Biochemist: The target is a copper-binding protein from a Candidatus Rokubacteria bacterium, possibly a single domain of it, and the binder is a nanobody, numbered sequentially along its chain.

Target: MISLARLSGQAPDGPVTMKTSPTDVGIAGFAFGPTKLTIAPGQYVTWTNADDSPHQITLAQSQERSAVLLKGQSHTQAFATAGVYEYTCGLHPNMKGSVEVK

Starting nanobody: QVQLVESGGGLVQPGGSLRLSCAASGFTIRDAWMYWVRQAPGKGPEWLSHMEAKKDTTKYTDSVKGRFTISRDNAKNTLYLQMNSLKPDDTAVYYCVALLLSPPYKEYWGQGTQVTVSS

Co-folded model of the target and the binder:
């Protein structure tokens, strides 16, 4: 019934709040927190925007982009292949982060 | 068709000033988030400033705060960057960027204008 795409897109029920779990990245104060995240292959990362400013996740090498995240919106993505995935906000390229998959 | 055209770049001495312009067409500039981004030779892009859609709220990166001023003229559909107290480190191509807040929520980039700060 539930596909991998639906699992990657589901958010917790209830009001949107900033979350701090091992696979969550907060976007606040024009920064990613944590700036470096380590996960195992196949784990998900969820970015949640707490800023009034729109933000976007742009992978540095592939240039793949999330949808624009307005305040309170989230993007969830799985990383199947080991490696280091550097990313920025496409609207604020000096905002930087990375996901290490190992 | 959305278009952004930057102008006003050039060669200027340290301590000098320039005003960059970004003429927008195909959308109403007040309805978009507007940005200035620069890219120095051999470096990645650097966000400098933005102006919030539908509001006069502005924000600046620390390295330009107090020296650069973003503004817009809605009648001319034009965004400006007033750059004062220019330094050699400000040498870069300067880009105007617009994020439209209607589907598909797409950002548009101008082609850039060169600013060179040198003796």
């Amino acid at each position: 019934m539930i596909s991998l795409a639906r699992l990657s897109g589901q958010a917790p029920d209830g009001p949107v709040t900033m979350k701090t779990s091992p696979t969550d990245v907060g976007i606040a104060g024009f920064a990613f927190g944590p700036t470096k995240l380590t996960i195992a292959p196949g784990q998900y990362v969820t970015w949640t925007n707490a800023d009034d400013s729109p933000h976007q996740i742009t992978l540095a090498q592939s240039q793949e982009r999330s949808a624009v995240l307005l305040k309170g919106q989230s993007h969830t993505q799985a990383f199947a292949t080991a490696g280091v995935y550097e990313y920025t906000c496409g609207l604020h390229p000096n905002m930087k982060g990375s996901v290490e998959v190992k | 068709q959305v278009q952004l055209v930057e102008s006003g770049g050039g060669l200027v001495q340290p301590g000098g000033s320039l005003r960059l312009s970004c003429a927008a067409s195909g959308f109403t500039i007040r309805d978009a988030w507007m940005y200035w981004v620069r890219q120095a030779p051999g470096k990645g892009p650097e966000w400098l400033s933005h102006m919030e859609a539908k509001k006069d709220t502005t924000k600046y990166t620390d390295s330009v705060k107090g020296r650069f001023t973003i503004s817009r003229d809605n009648a001319k559909n034009t965004l400006y960057l007033q750059m004062n107290s220019l330094k050699p480190d400000d040498t870069a191509v300067y880009y105007c960027v617009a994020l439209l807040l209607s589907p598909p929520y797409k950002e548009y980039w101008g082609q850039g204008t060169q600013v060179t700060v040198s003796s």

How does this design sit?

Structural biologist: It lies across a patch of target loops. In CDR1, W33 rests on target S53 and P54, and Y35 on L91 and H92. CDR2 residues H50 and K59 meet target F30. Framework P45 touches target P93, while W47 lies against H92 and makes a backbone hydrogen bond with N94. In CDR3, L99 contacts target P54, V68 and L91, Y105 meets V68, and E107 touches L91 and forms a salt bridge with R65. All structures and binding effects here are computed, with no experimental test.

Biochemist: What does Y to W at position 35 do?

Structural biologist: It brings a large predicted loss. The tyrosine sits against target L91 and H92, and with tryptophan no reliable binding arrangement emerges. The larger ring may not fit.

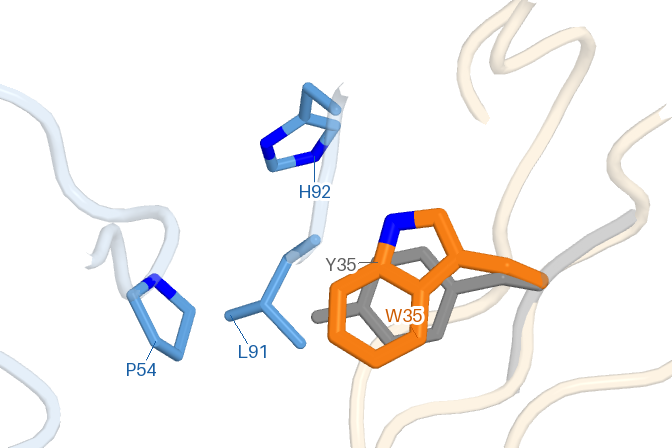
Y to W at position 35 on the parent pose near target P54, L91 and H92, with the old side chain gray, the new orange and the target blue. In every panel, a dashed line is a polar contact in that particular model; the description keeps to bonds found in a majority of the models.

Biochemist: What about W to Q at position 33, L to R at 99 and E to A at 107?

Structural biologist: The predicted loss is large, and the placement becomes uncertain. The candidate gives up the ring on target P54, a leucine among nonpolar side chains and the charge pairing with R65. Any of these could be responsible.

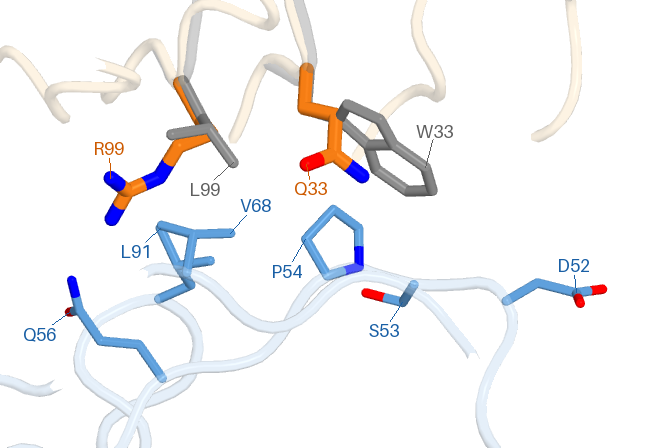
L to R at 99 and W to Q at 33 on the parent pose, near target S53, P54, V68 and L91.

Biochemist: And Y to L at position 105?

Structural biologist: That gives a predicted gain, and the candidate becomes the parent sequence. Both side chains contact target V68, while binder L99 loses its contact with L91. Leucine may fit the nonpolar surface more comfortably, but the contacts alone don't explain the gain.

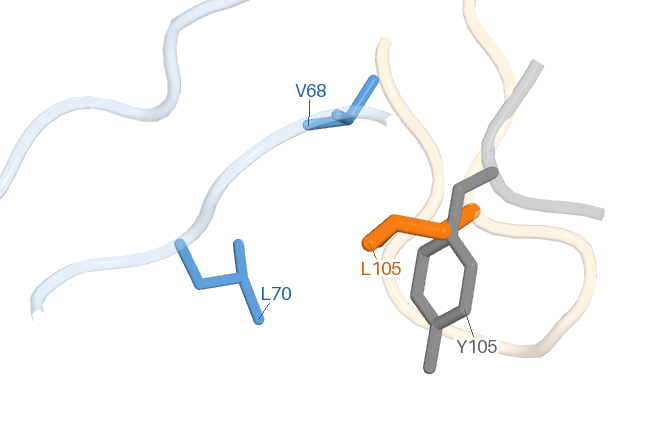
Y to L at 105, beside target V68 and L70.

Biochemist: Suppose we make Y to N at position 35 and L to F at 101, in CDR3?

Structural biologist: A large loss is predicted. In the parent sequence, Y35 rests on target H92 and L101 only grazes L70; the candidate has no dependable pose. Losing the ring at 35 or adding bulk at 101 could each contribute.

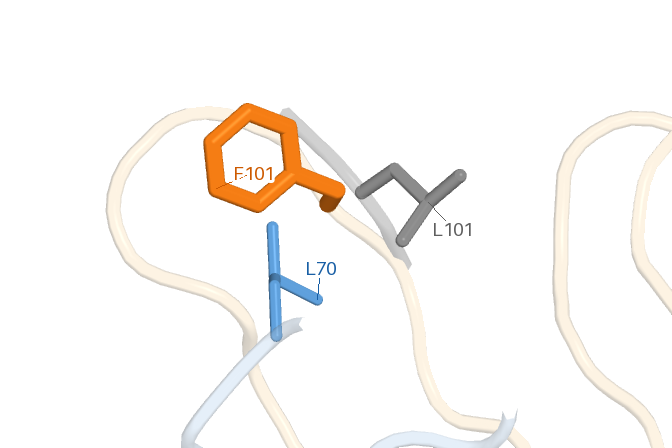
L to F at 101 on the parent pose, beside target L70.

Biochemist: How do L to E at position 101 and L to M at 105 fare?

Structural biologist: They produce a large predicted loss. M105 keeps target V68 and also reaches L70, whereas E101 makes no lasting contact. A carboxylate near the nonpolar L70 may be costly, though neither substitution is seen alone.

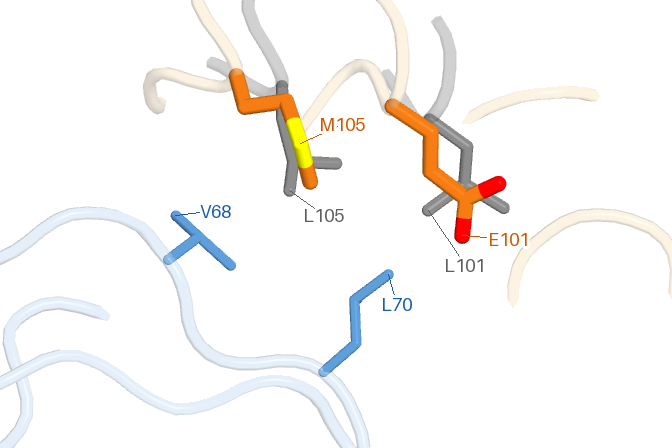
L to M at 105 and L to E at 101, with target V68 and L70.

Biochemist: What happens with H to Q at position 50 and E to D at 107?

Structural biologist: The pair yields a predicted gain, and both enter the parent sequence. Q50 retains histidine's contact with target F30 and adds hydrogen bonds to S53 and H92, which suits an amide that can both donate and accept. The shorter D107 still pairs with target R65 and touches L91. Binder W47 now meets F30, while Y35 eases off H92. The hydrogen bonds are a plausible cause, but the two substitutions can't be separated.

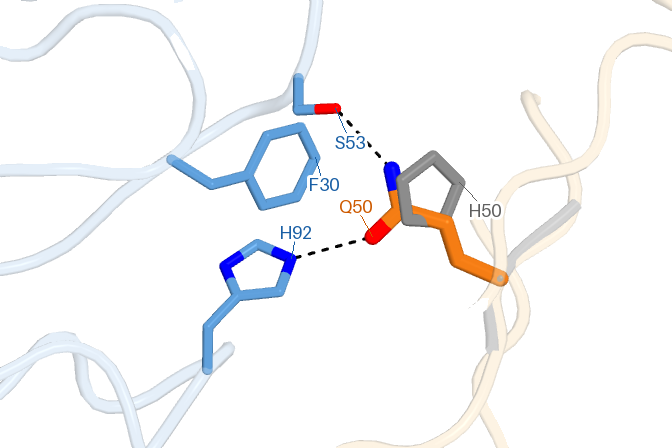
H to Q at 50, among target F30, S53 and H92.

Biochemist: And L to R at position 99 by itself?

Structural biologist: Alone, it causes a large predicted loss. Leucine nestles against target P54 and V68, and with arginine the complex is no longer well defined. A long, charged side chain probably fits poorly in that nonpolar space, which could also account for the earlier candidate carrying R99.

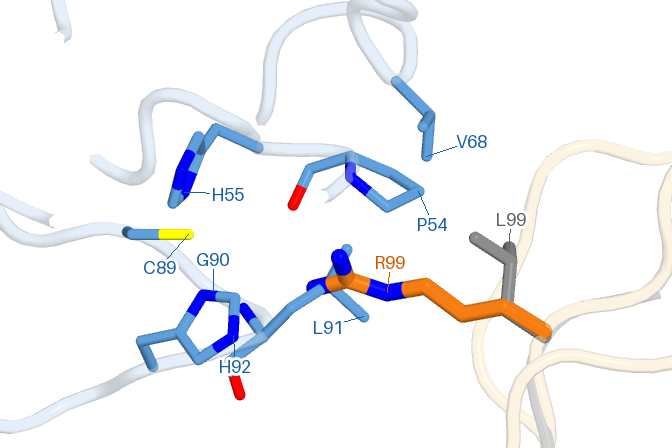
L to R at 99 on the parent pose, near target P54, V68, L91 and H92.

Biochemist: What about K to Y at position 59?

Structural biologist: The result is a large predicted loss. Lysine lies against target F30, and although a second ring might seem a natural partner, tyrosine gives no trustworthy pose. Lysine's flexibility or charge may matter.

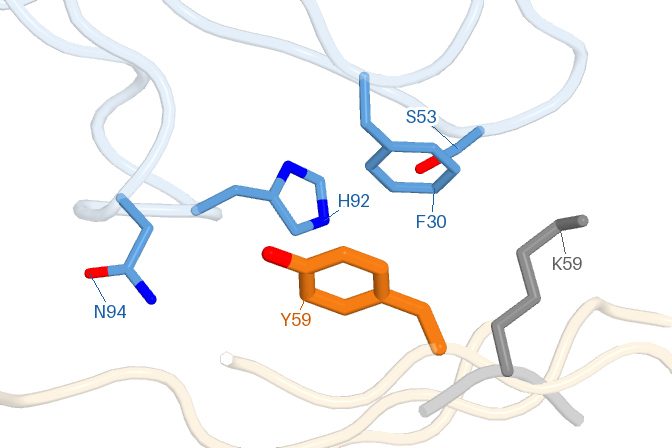
K to Y at 59, with target F30, S53, H92 and N94.

Biochemist: Take W to S at position 33, K to I at 59 and D to Q at 107.

Structural biologist: Together they incur a large predicted loss, with no clear docking position. Serine is too small to cover target S53 and P54 as tryptophan does, isoleucine puts a branched chain by F30, and neutral glutamine cannot form the salt bridge with R65. Their individual costs are unknown.

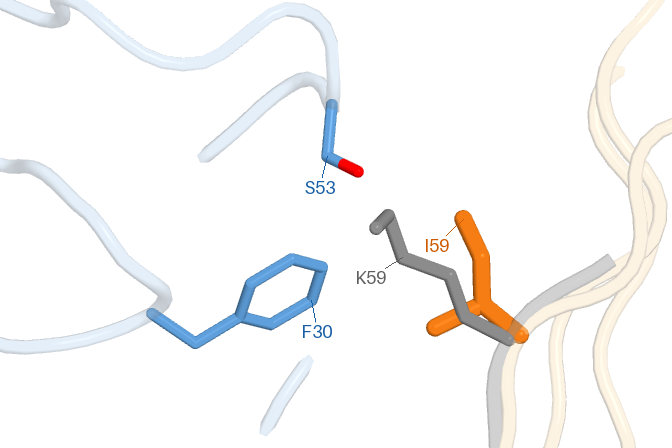
K to I at 59 on the parent pose, near target F30 and S53.

Biochemist: How about Y to P at position 35?

Structural biologist: Proline leads to a large predicted loss and an unsettled pose. Y35 now only brushes target P54, L91 and H92, so those contacts explain little. Proline removes both the aromatic ring and a backbone hydrogen-bond donor, and may disturb the nanobody's own strand.

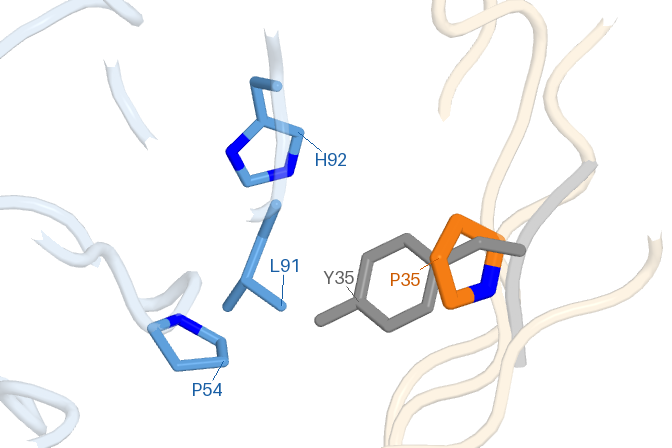
Y to P at 35, beside target P54, L91 and H92.

Biochemist: And Y to R at position 35, L to R at 105 and D to P at 107?

Structural biologist: That combination shows a large predicted loss, without a credible pose. L105 rests on target V68 and L70 in the parent sequence. The candidate puts positive charges there and near L91, and removes the partner of target R65, so several causes are possible.

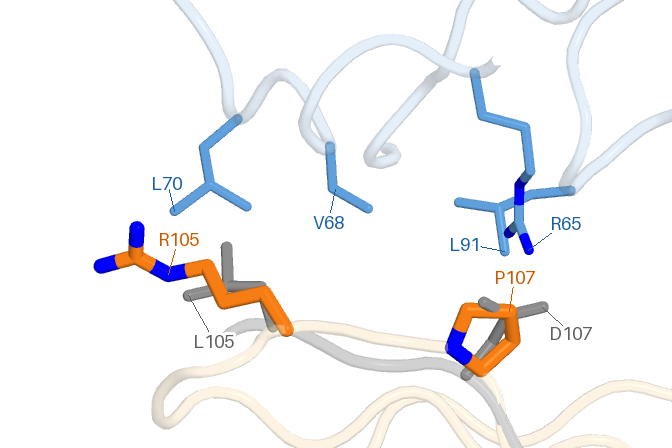
D to P at 107 and L to R at 105 on the parent pose, with target R65, V68, L70 and L91.

Biochemist: What does K to L at position 59 give?

Structural biologist: A large predicted loss, with the placement left in doubt. Like tyrosine, leucine is no substitute for lysine against target F30. Hydrophobicity seems insufficient here, though the contacts don't show what lysine adds.

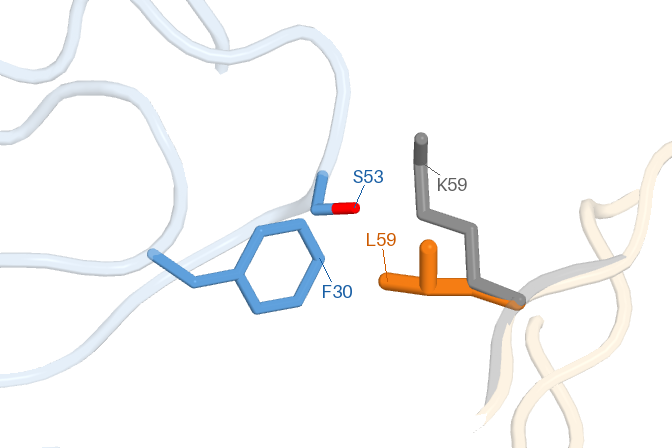
K to L at 59 on the parent pose, near target F30 and S53.

Biochemist: Consider Q to T at position 50 with L to R at 105.

Structural biologist: This candidate takes a large predicted loss and finds no convincing pose. Threonine may be too short for glutamine's hydrogen bonds to target S53 and H92, while arginine brings charge to V68 and L70. Either could be to blame.

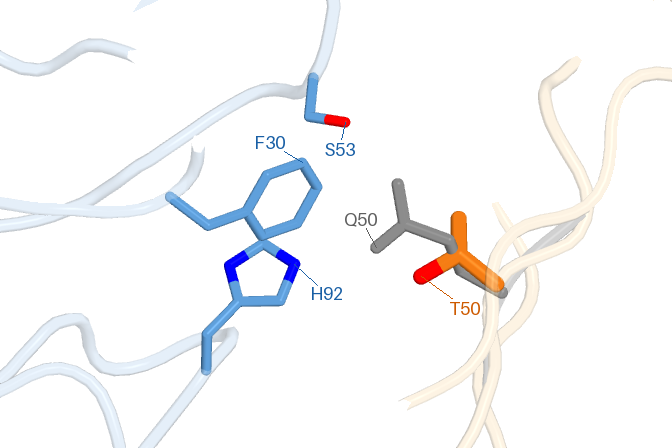
Q to T at 50 on the parent pose, among target F30, S53 and H92.

Biochemist: And L to G at position 101 with L to A at 105?

Structural biologist: There is a predicted loss, though a milder one. G101 loses the glancing contact with target L70, and A105 scarcely reaches V68. Binder P104 comes to rest on L70, apparently without making up for the missing nonpolar bulk.

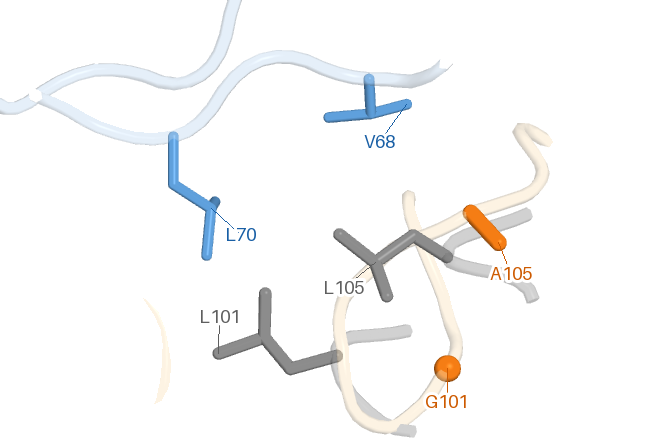
L to A at 105 and L to G at 101, beside target V68 and L70.

Biochemist: What about Y to F at position 35, L to M at 101 and S to T at 102?

Structural biologist: These deliver a predicted gain, and all three join the parent sequence. F35, lacking tyrosine's hydroxyl, settles against target L91. The flexible M101 makes firm contact with L70, which leucine only skimmed. Position 102, in CDR3, stays off the target before and after. Closer nonpolar packing is a likely reason, but no one substitution can take the credit.

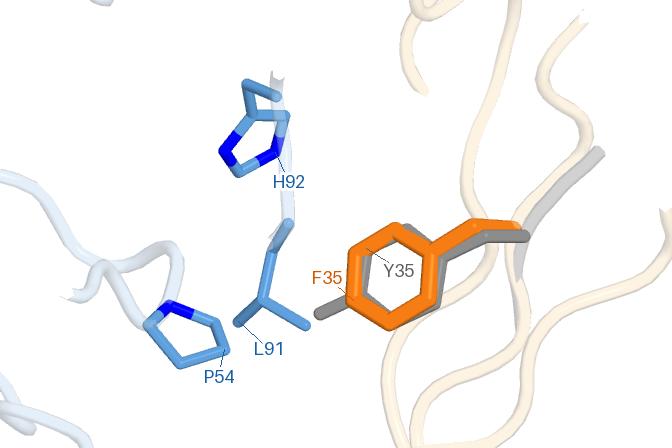
Y to F at 35, with target P54, L91 and H92.

Biochemist: And F to H at position 35, Q to F at 50 and L to I at 99?

Structural biologist: The prediction is a large loss, and the binding mode is unresolved. Histidine is more polar beside target L91, phenylalanine cannot make the hydrogen bonds to S53 and H92, and isoleucine shifts the branching near P54 and V68. Their effects can't be told apart.

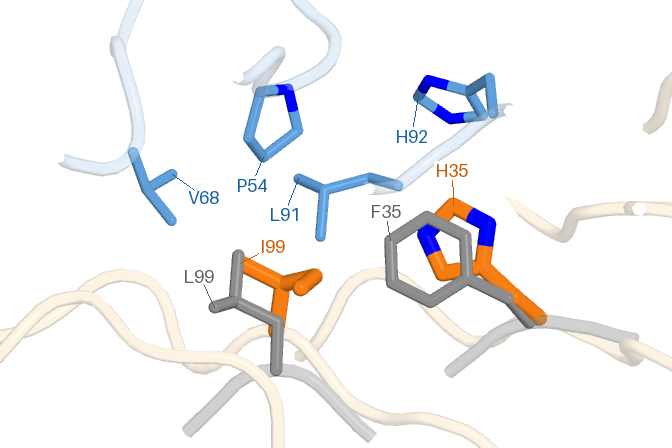
L to I at 99 and F to H at 35 on the parent pose, with target P54, V68, L91 and H92.

Biochemist: Which design comes out best overall?

Structural biologist: The one carrying F35, Q50, M101, T102, L105 and D107. It shows a large predicted gain over the start, with a confidently modeled interface.

Final nanobody: QVQLVESGGGLVQPGGSLRLSCAASGFTIRDAWMFWVRQAPGKGPEWLSQMEAKKDTTKYTDSVKGRFTISRDNAKNTLYLQMNSLKPDDTAVYYCVALLMTPPLKDYWGQGTQVTVSS

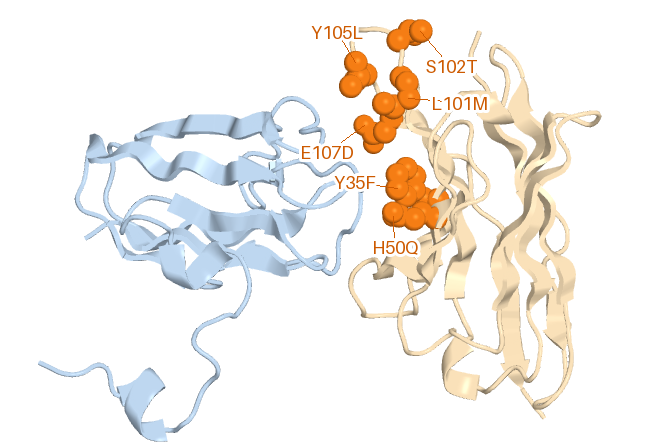
The final complex, with the target pale blue, the binder pale orange and side chains that differ from the start as orange spheres.

Biochemist: So what does this target want from a binder?

Structural biologist: The predictions favor nonpolar side chains over its nonpolar loop residues: L99 on target P54 and V68, L105 on V68 and L70, M101 on L70, F35 on L91 and W33 over S53 and P54. Framework P45 and W47, never varied, cover target P93, F30 and H92. The favored polar partners are Q50, hydrogen bonding to target S53 and H92, and an acidic residue at 107 facing R65. Lysine is preferred at 59, against target F30.

Single substitutions argue against tryptophan or proline at 35, arginine at 99, and tyrosine or leucine at 59. Less certainly, because they appear only in combinations, the predictions disfavor charged or tiny residues at 101 and 105, and giving up W33, Q50 or the negative charge at 107.